Designing a minibinder against a Thiohalophilus thioredoxin-like protein

A phenylalanine sits in a surface loop of this target, a thioredoxin-like protein from Thiohalophilus. It shares the binding site with a second loop of alanine, glycine, glutamine and leucine, and with charged side chains of both signs. Every structure and binding effect described here is computed, not measured.

Target sequence: MKLQLLIAGQLPSCLETRDVWQSVCAQHGVGLEIIEVEDEHGQAMIDKLGIKSFPVLLADGKIRAVGRPDPQHAADILQNLLIS

Starting binder, 93 residues: MSVKEEFLKELEEFKNKYKGDKDVSIAVDIVKEFAEKIDPKVSAEEFFDRVFKGIKEFYKKYQDEEGKKIYKTMIEVYSEIKEKLEKLMAENQ

This is the structural model for those sequences.
Amino acid sequence: MKLQLLIAGQLPSCLETRDVWQSVCAQHGVGLEIIEVEDEHGQAMIDKLGIKSFPVLLADGKIRAVGRPDPQHAADILQNLLIS
Amino acid sequence: MSVKEEFLKELEEFKNKYKGDKDVSIAVDIVKEFAEKIDPKVSAEEFFDRVFKGIKEFYKKYQDEEGKKIYKTMIEVYSEIKEKLEKLMAENQ
Repeated sequence: MKLQLLIAGQLPSCLETRDVWQSVCAQHGVGLEIIEVEDEHGQAMIDKLGIKSFPVLLADGKIRAVGRPDPQHAADILQNLLIS
Repeated sequence: MSVKEEFLKELEEFKNKYKGDKDVSIAVDIVKEFAEKIDPKVSAEEFFDRVFKGIKEFYKKYQDEEGKKIYKTMIEVYSEIKEKLEKLMAENQ
């Protein structure tokens, strides 16, 4: 399973969300790739998938979560992905 | 109050919250211009889509390092406000 976080910005709420996903993924031994919205890769994903909300978590190229979950909600999402 | 009026109010609050951040100030002012042109009668979904379209057009036009910084900040501001307003609308359903 390939996890990617497509993220914009350097303001506190964005950095907190990045930290939440990185921490939850590390606790479950799962790799996470950070992709910036302004990079060519980020723009290609936005165009291909019609992404209009950020941040977004993708699993195997599919949108699985949008927004700024707290740590427990992020852990719940990841656990569901691992057992499905 | 229409989603347009709420969004414009949130933009001003965001600008005040990050007073002194030049990228936020520029990004808010540009997103505000996009929002102000939109018919207040459109659905919330259409309103957000049209704002996002303006942000994408900005990215296509301004490909230098500074333009990318402003684009990134615009996406961040837009996304945070959209998430807040969508939560409020869902709570009032």

The binder meets the target mainly through its fourth helix, with support from the first three. Each mutant is made from the current lead, the best design so far, and compared with it. The starting binder is the first lead.

What is the binding outcome of changing glutamate 76 to asparagine?

Prediction: No meaningful shift, so the lead stays. In the binder's fourth helix, Glu76 lies along the target loop and hydrogen bonds to the backbone of Gln10 and Leu11. The shorter Asn76 bonds instead to the backbone of target Ala8 and to target Arg68, while binder Lys72 loses its salt bridge to target Glu36. The gains and losses may roughly cancel.

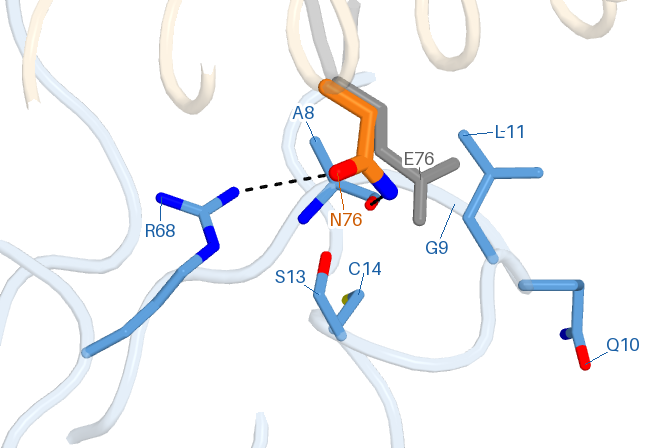
Glutamate 76 to asparagine near target Ala8, Gln10, Leu11 and Arg68, with the old side chain gray, the new one orange and target residues blue. Each close-up shows one of several predicted models, with close polar atoms joined by dashes; the description keeps to bonds found in a majority of the models.

Is isoleucine 75 to arginine a gain-of-affinity mutation?

Prediction: No, it greatly reduces affinity. Binder Ile75, also in the fourth helix, rests against target Ala8 and Phe54. Arg75 cannot be placed reliably, so its contacts are unknown. A long, charged side chain is probably a poor match for this nonpolar patch.

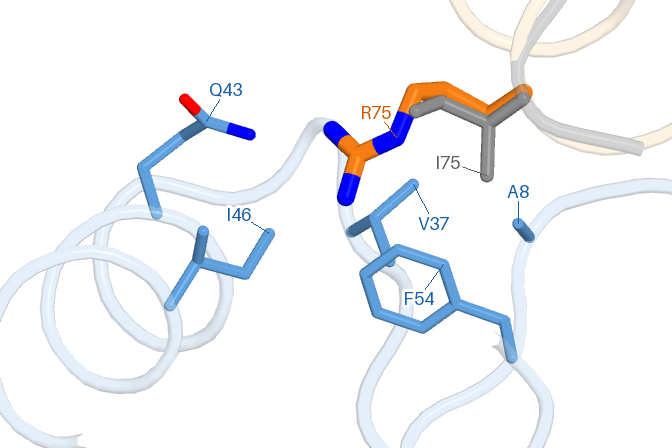
Isoleucine 75 to arginine, with target Ala8, Val37, Ile46 and Phe54.

True or false: relative to the current lead, glutamate 76 to leucine with glutamate 80 to glutamine would favor binding?

Prediction: False; the pair would strongly disfavor it. Binder Leu76 still touches the target loop, but its side chain cannot hydrogen bond to the backbone. One turn along, Gln80 keeps the bond to target Ser13 and adds contact with Arg68. Leaving the loop without a polar partner is a plausible cost, though the two mutations are not separated.

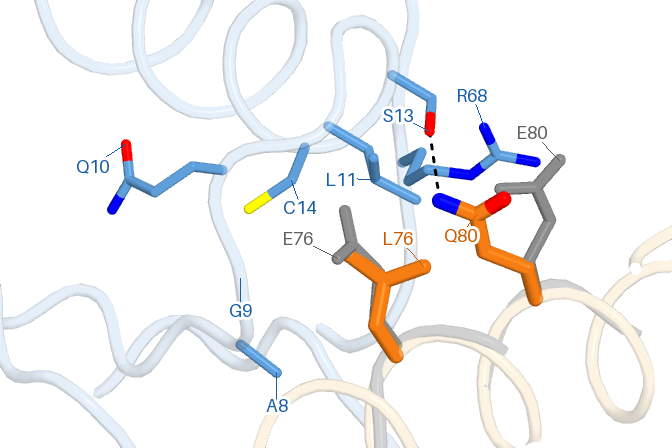
Glutamate 76 to leucine and glutamate 80 to glutamine, with target Ala8, Leu11, Ser13 and Arg68.

Does tyrosine 71 to phenylalanine, together with glutamate 80 to lysine, make the binder bind better?

Prediction: No, it binds far worse. The binder's ring at 71 stays against target Val37 and Glu38 but loses its hydroxyl and the hydrogen bond to Gln43. Binder Lys80 touches target Ser13 without the former hydrogen bond and brings a positive charge beside target Arg68. Either mutation could be responsible.

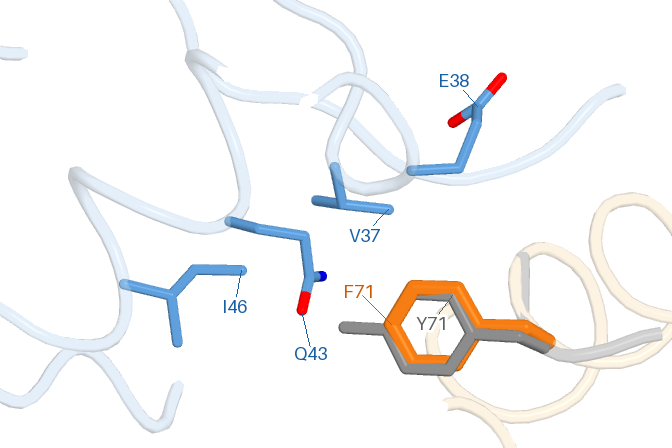
Tyrosine 71 to phenylalanine, with target Val37, Glu38 and Gln43.

What happens to binding on changing aspartate 23 to threonine?

Prediction: No meaningful shift. Asp23, in the binder's second helix, only grazes target Gln10, and Thr23 makes no lasting contact. There seems to be little at stake at this edge of the interface, and the mutation is not kept.

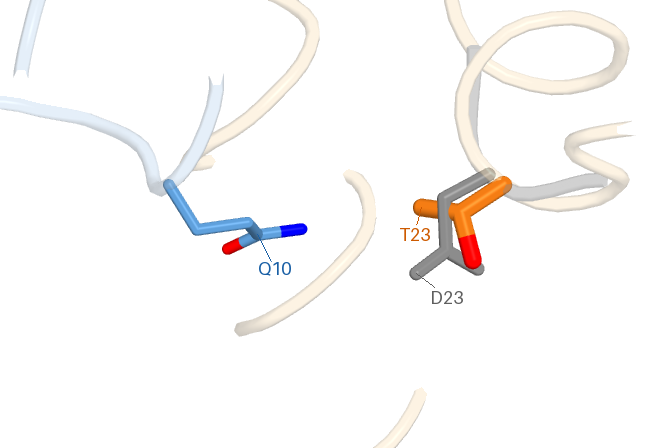
Aspartate 23 to threonine, with target Gln10.

Do lysine 68 to glycine and glutamate 83 to aspartate together raise affinity?

Prediction: No, affinity falls sharply. Binder Lys68 lies against target Glu38, which glycine hardly reaches. Binder Asp83 keeps the salt bridge to target Arg68 but loses glutamate's hydrogen bond to that residue's backbone and its packing against Gly67 and Arg68. The shorter acid may lack the reach, and glycine may also loosen the fourth helix.

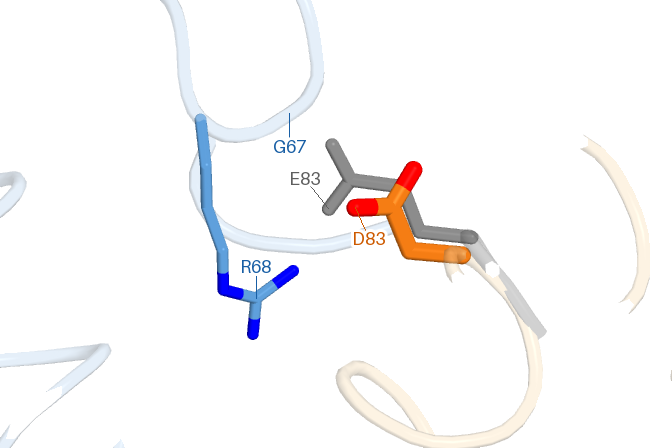
Glutamate 83 to aspartate, with target Gly67 and Arg68.

True or false: tyrosine 71 to arginine would improve on the current lead?

Prediction: False; binding would be much weaker. Binder Arg71 finds no stable partner where tyrosine engages target Val37, Glu38 and Gln43, and neighboring Lys72 loses its salt bridge to target Glu38. Despite the acid nearby, this surface appears to suit a flat ring better than a flexible, positive side chain.

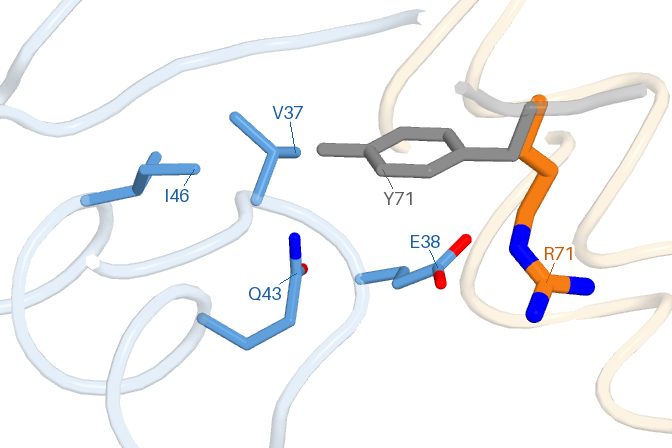
Tyrosine 71 to arginine, with target Val37, Glu38 and Gln43.

Does threonine 73 to leucine make the binder hold the target better?

Prediction: Yes, binding goes up. Thr73, in the binder's fourth helix, has no consistent contact, whereas Leu73 reaches target Gln10 and Leu11. Binder Lys72 and Glu76 also settle against Gln10, although a few contacts lapse, including binder Val24 with target Leu11. The larger nonpolar side chain probably covers the loop more fully. This mutant becomes the current lead.

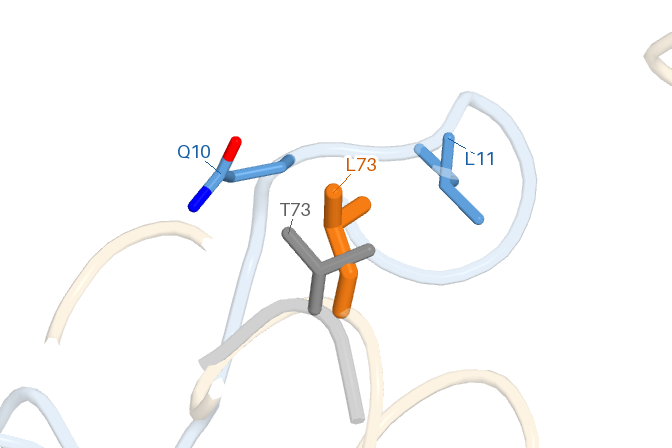
Threonine 73 to leucine, with target Gln10 and Leu11.

What is the binding outcome of tyrosine 71 to asparagine plus glutamate 83 to arginine?

Prediction: A large reduction. Neither new side chain has a dependable modelled position, so any explanation rests on what is removed. The binder gives up its ring against target Val37 and Glu38, and swaps the acid that pairs with target Arg68 for a charge likely to repel it.

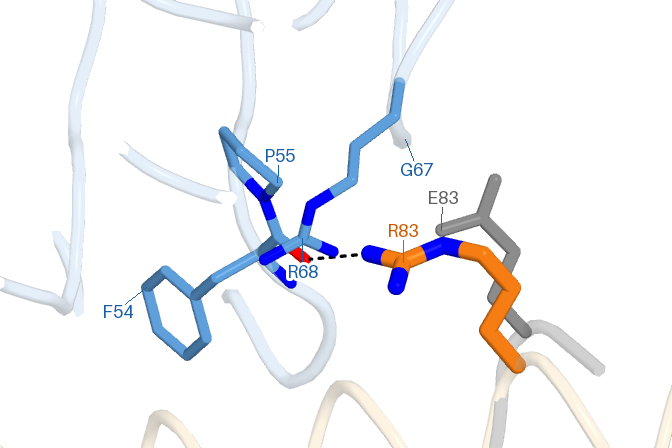
Glutamate 83 to arginine, with target Phe54, Gly67 and Arg68.

Is isoleucine 75 to leucine with glutamate 83 to isoleucine a gain-of-affinity pair?

Prediction: No, it reduces affinity greatly. Binder Leu75 keeps contact with target Ala8 and Phe54 and adds Val37. Binder Ile83 merely brushes the target, losing both the salt bridge and the backbone hydrogen bond to Arg68. Binder Phe52 also parts from target Phe54. The losses at 83 look the likelier cause, but leucine is not tested alone.

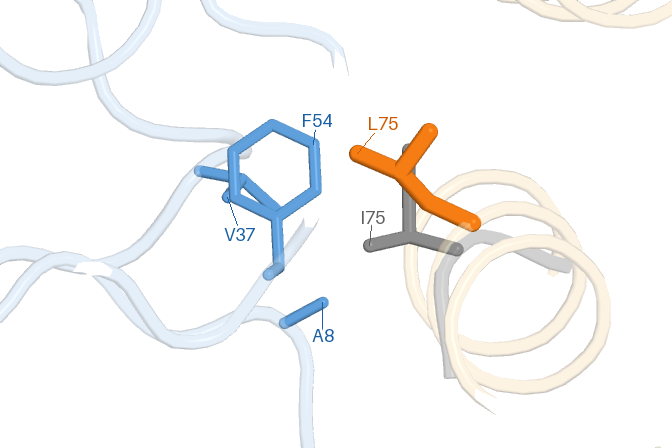
Isoleucine 75 to leucine, with target Ala8, Val37 and Phe54.

True or false: glutamate 86 to leucine would favor binding?

Prediction: False; binding would be essentially unaffected. Position 86 lies farther along the binder's fourth helix, where neither side chain engages the target steadily. Added nonpolar surface presumably needs something to rest on, and the lead keeps Glu86.

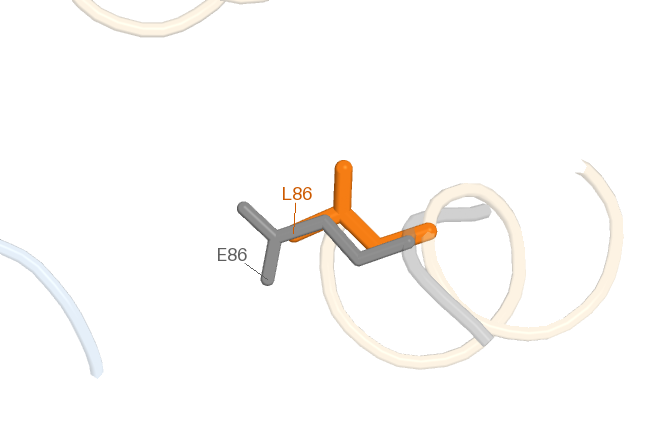
Glutamate 86 to leucine, with no target residue close enough to draw.

Does the binder do better with aspartate 49 to tryptophan and glutamate 76 to isoleucine?

Prediction: No, it binds much worse. In the binder's third helix, Trp49 still touches target Lys52 but cannot form aspartate's salt bridge. Binder Ile76 lies against the target loop without the backbone hydrogen bonds to Gln10 and Leu11. New interactions elsewhere, including a salt bridge from binder Glu80 to target Arg68, apparently fail to offset these polar losses.

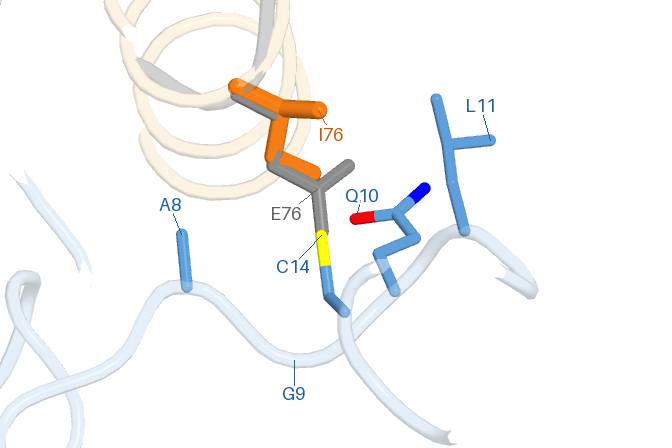
Glutamate 76 to isoleucine, with target Ala8, Gln10, Leu11 and Cys14.

How does binding respond to leucine 73 to isoleucine combined with glutamate 76 to asparagine?

Prediction: It improves. Binder Ile73 keeps the contacts with target Gln10 and Leu11, while Asn76 hydrogen bonds to the backbone of target Ala8 and Leu11 in place of Gln10 and Leu11. Binder Lys69 and Lys72 gain contact with target Gln10 and Gly9, respectively. An amide can both donate and accept hydrogen bonds, which may suit this loop. Yet asparagine alone makes no difference alongside Thr73, so the gain may come from isoleucine or from the combination. Both mutations pass into the new lead.

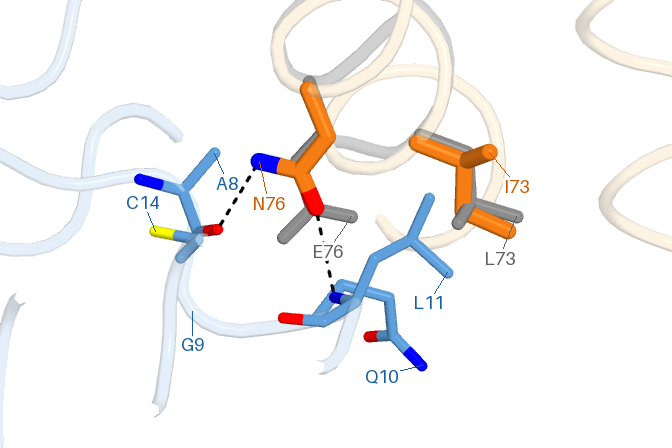
Leucine 73 to isoleucine and glutamate 76 to asparagine, with target Ala8, Gly9, Gln10 and Leu11.

Does glutamate 83 to asparagine bring a gain in affinity?

Prediction: No, it brings a large loss. Binder Asn83 has no steady hold on the target, giving up the contact with Gly67 and both the salt bridge and backbone hydrogen bond to Arg68. This single mutation isolates position 83 and suggests that glutamate's charge, its reach or both are needed.

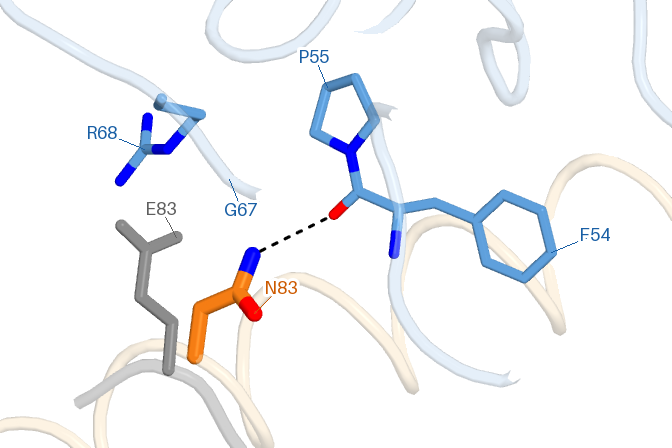
Glutamate 83 to asparagine, with target Phe54, Gly67 and Arg68.

True or false: tyrosine 18 to asparagine with valine 77 to phenylalanine would strengthen binding?

Prediction: False; the pair would weaken it considerably. Tyr18, in the binder's first helix, covers target Leu11 and Pro12, and Asn18 loses both contacts. Binder Val77 only skims target Leu11, and the bulkier Phe77 gains no lasting contact. Lost nonpolar cover may explain the result, though the new ring could also disturb the binder's own packing.

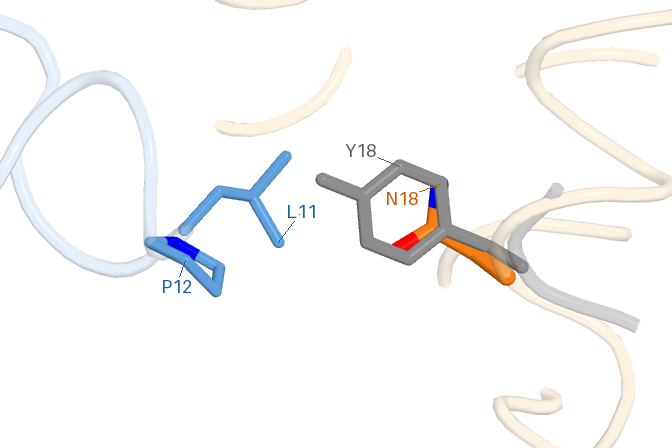
Tyrosine 18 to asparagine, with target Leu11 and Pro12.

Do lysine 56 to arginine and tyrosine 71 to phenylalanine make the binder bind better?

Prediction: No, binding stays about the same, and the lead is unchanged. In the binder's third helix, Arg56 keeps the salt bridge to target Asp47, touches Ile46 and hydrogen bonds to Gln43. Binder Phe71 retains the ring contacts but loses tyrosine's bond to Gln43. Arginine may be compensating, or the hydroxyl may matter little, which would implicate Lys80 in the earlier Phe71 mutant.

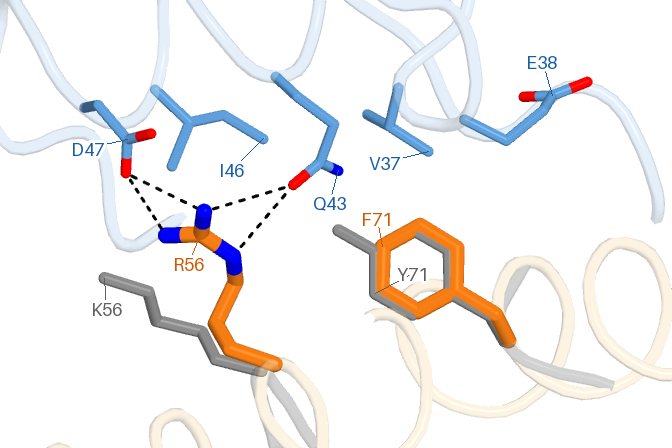
Lysine 56 to arginine and tyrosine 71 to phenylalanine, with target Val37, Gln43, Ile46 and Asp47.

What is the binding outcome of serine 79 to asparagine with methionine 89 to valine?

Prediction: A large reduction. Binder Asn79, like serine, rests against target Phe54 and hydrogen bonds to its backbone, and neither residue at 89 has a steady target contact. Binder Tyr18, Phe52 and Lys69 lose touch with target Pro12, Ile51 and Gln10, respectively, but the contacts at the mutated positions do not explain the drop.

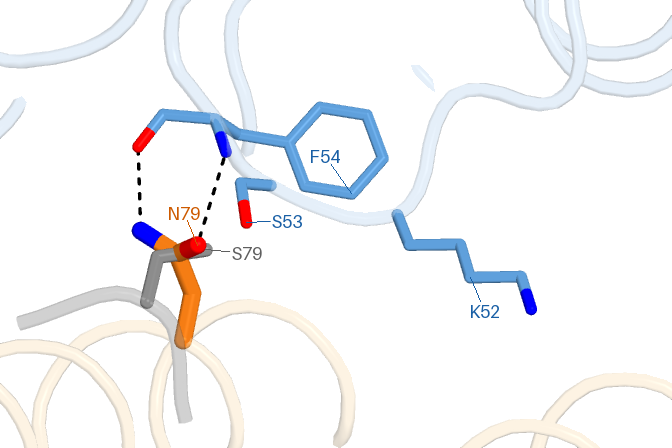
Serine 79 to asparagine, with target Lys52, Ser53 and Phe54.

The best design overall differs from the start by threonine 73 to isoleucine and glutamate 76 to asparagine. It is predicted to bind far better than the starting binder, and its interface is modelled with confidence.

Final sequence: MSVKEEFLKELEEFKNKYKGDKDVSIAVDIVKEFAEKIDPKVSAEEFFDRVFKGIKEFYKKYQDEEGKKIYKIMINVYSEIKEKLEKLMAENQ

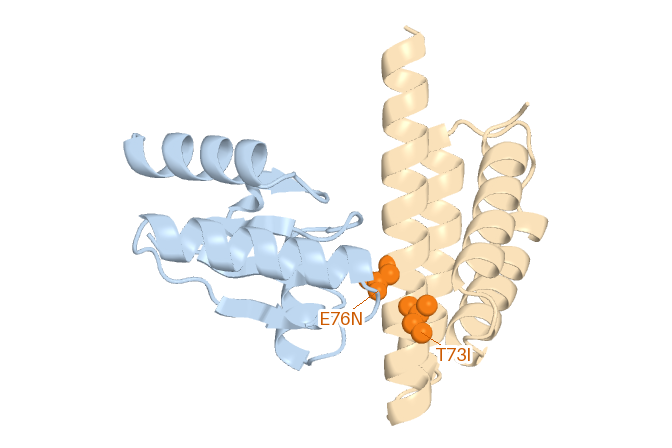
The final complex, with the target pale blue, the binder pale orange and the changed side chains, Ile73 and Asn76, as orange spheres.

At the target loop from Ala8 to Leu11, the predictions favor nonpolar cover beside a polar partner for the backbone. That means leucine or isoleucine at binder position 73 and a hydrogen-bonding side chain at 76, with Ile73 and Asn76 the best pairing tried. They also favor keeping binder Ile75 against target Ala8 and Phe54, an aromatic ring at 71 against target Val37 and Glu38, and glutamate at 83 to engage both the charge and the backbone of target Arg68.

The predictions argue most directly against arginine at binder position 71 or 75 and asparagine at 83. Every other replacement of Glu83 also fares badly, as do the nonpolar residues tried at 76, though always alongside a second mutation. With the same caution, the predictions favor retaining binder Tyr18 over target Leu11 and Pro12, Asp49 opposite target Lys52, Ser79 beside target Phe54, and Glu80 by target Ser13 and Arg68. The mutations at binder positions 23 and 86, at or beyond the edge of the interface, offer no predicted gain.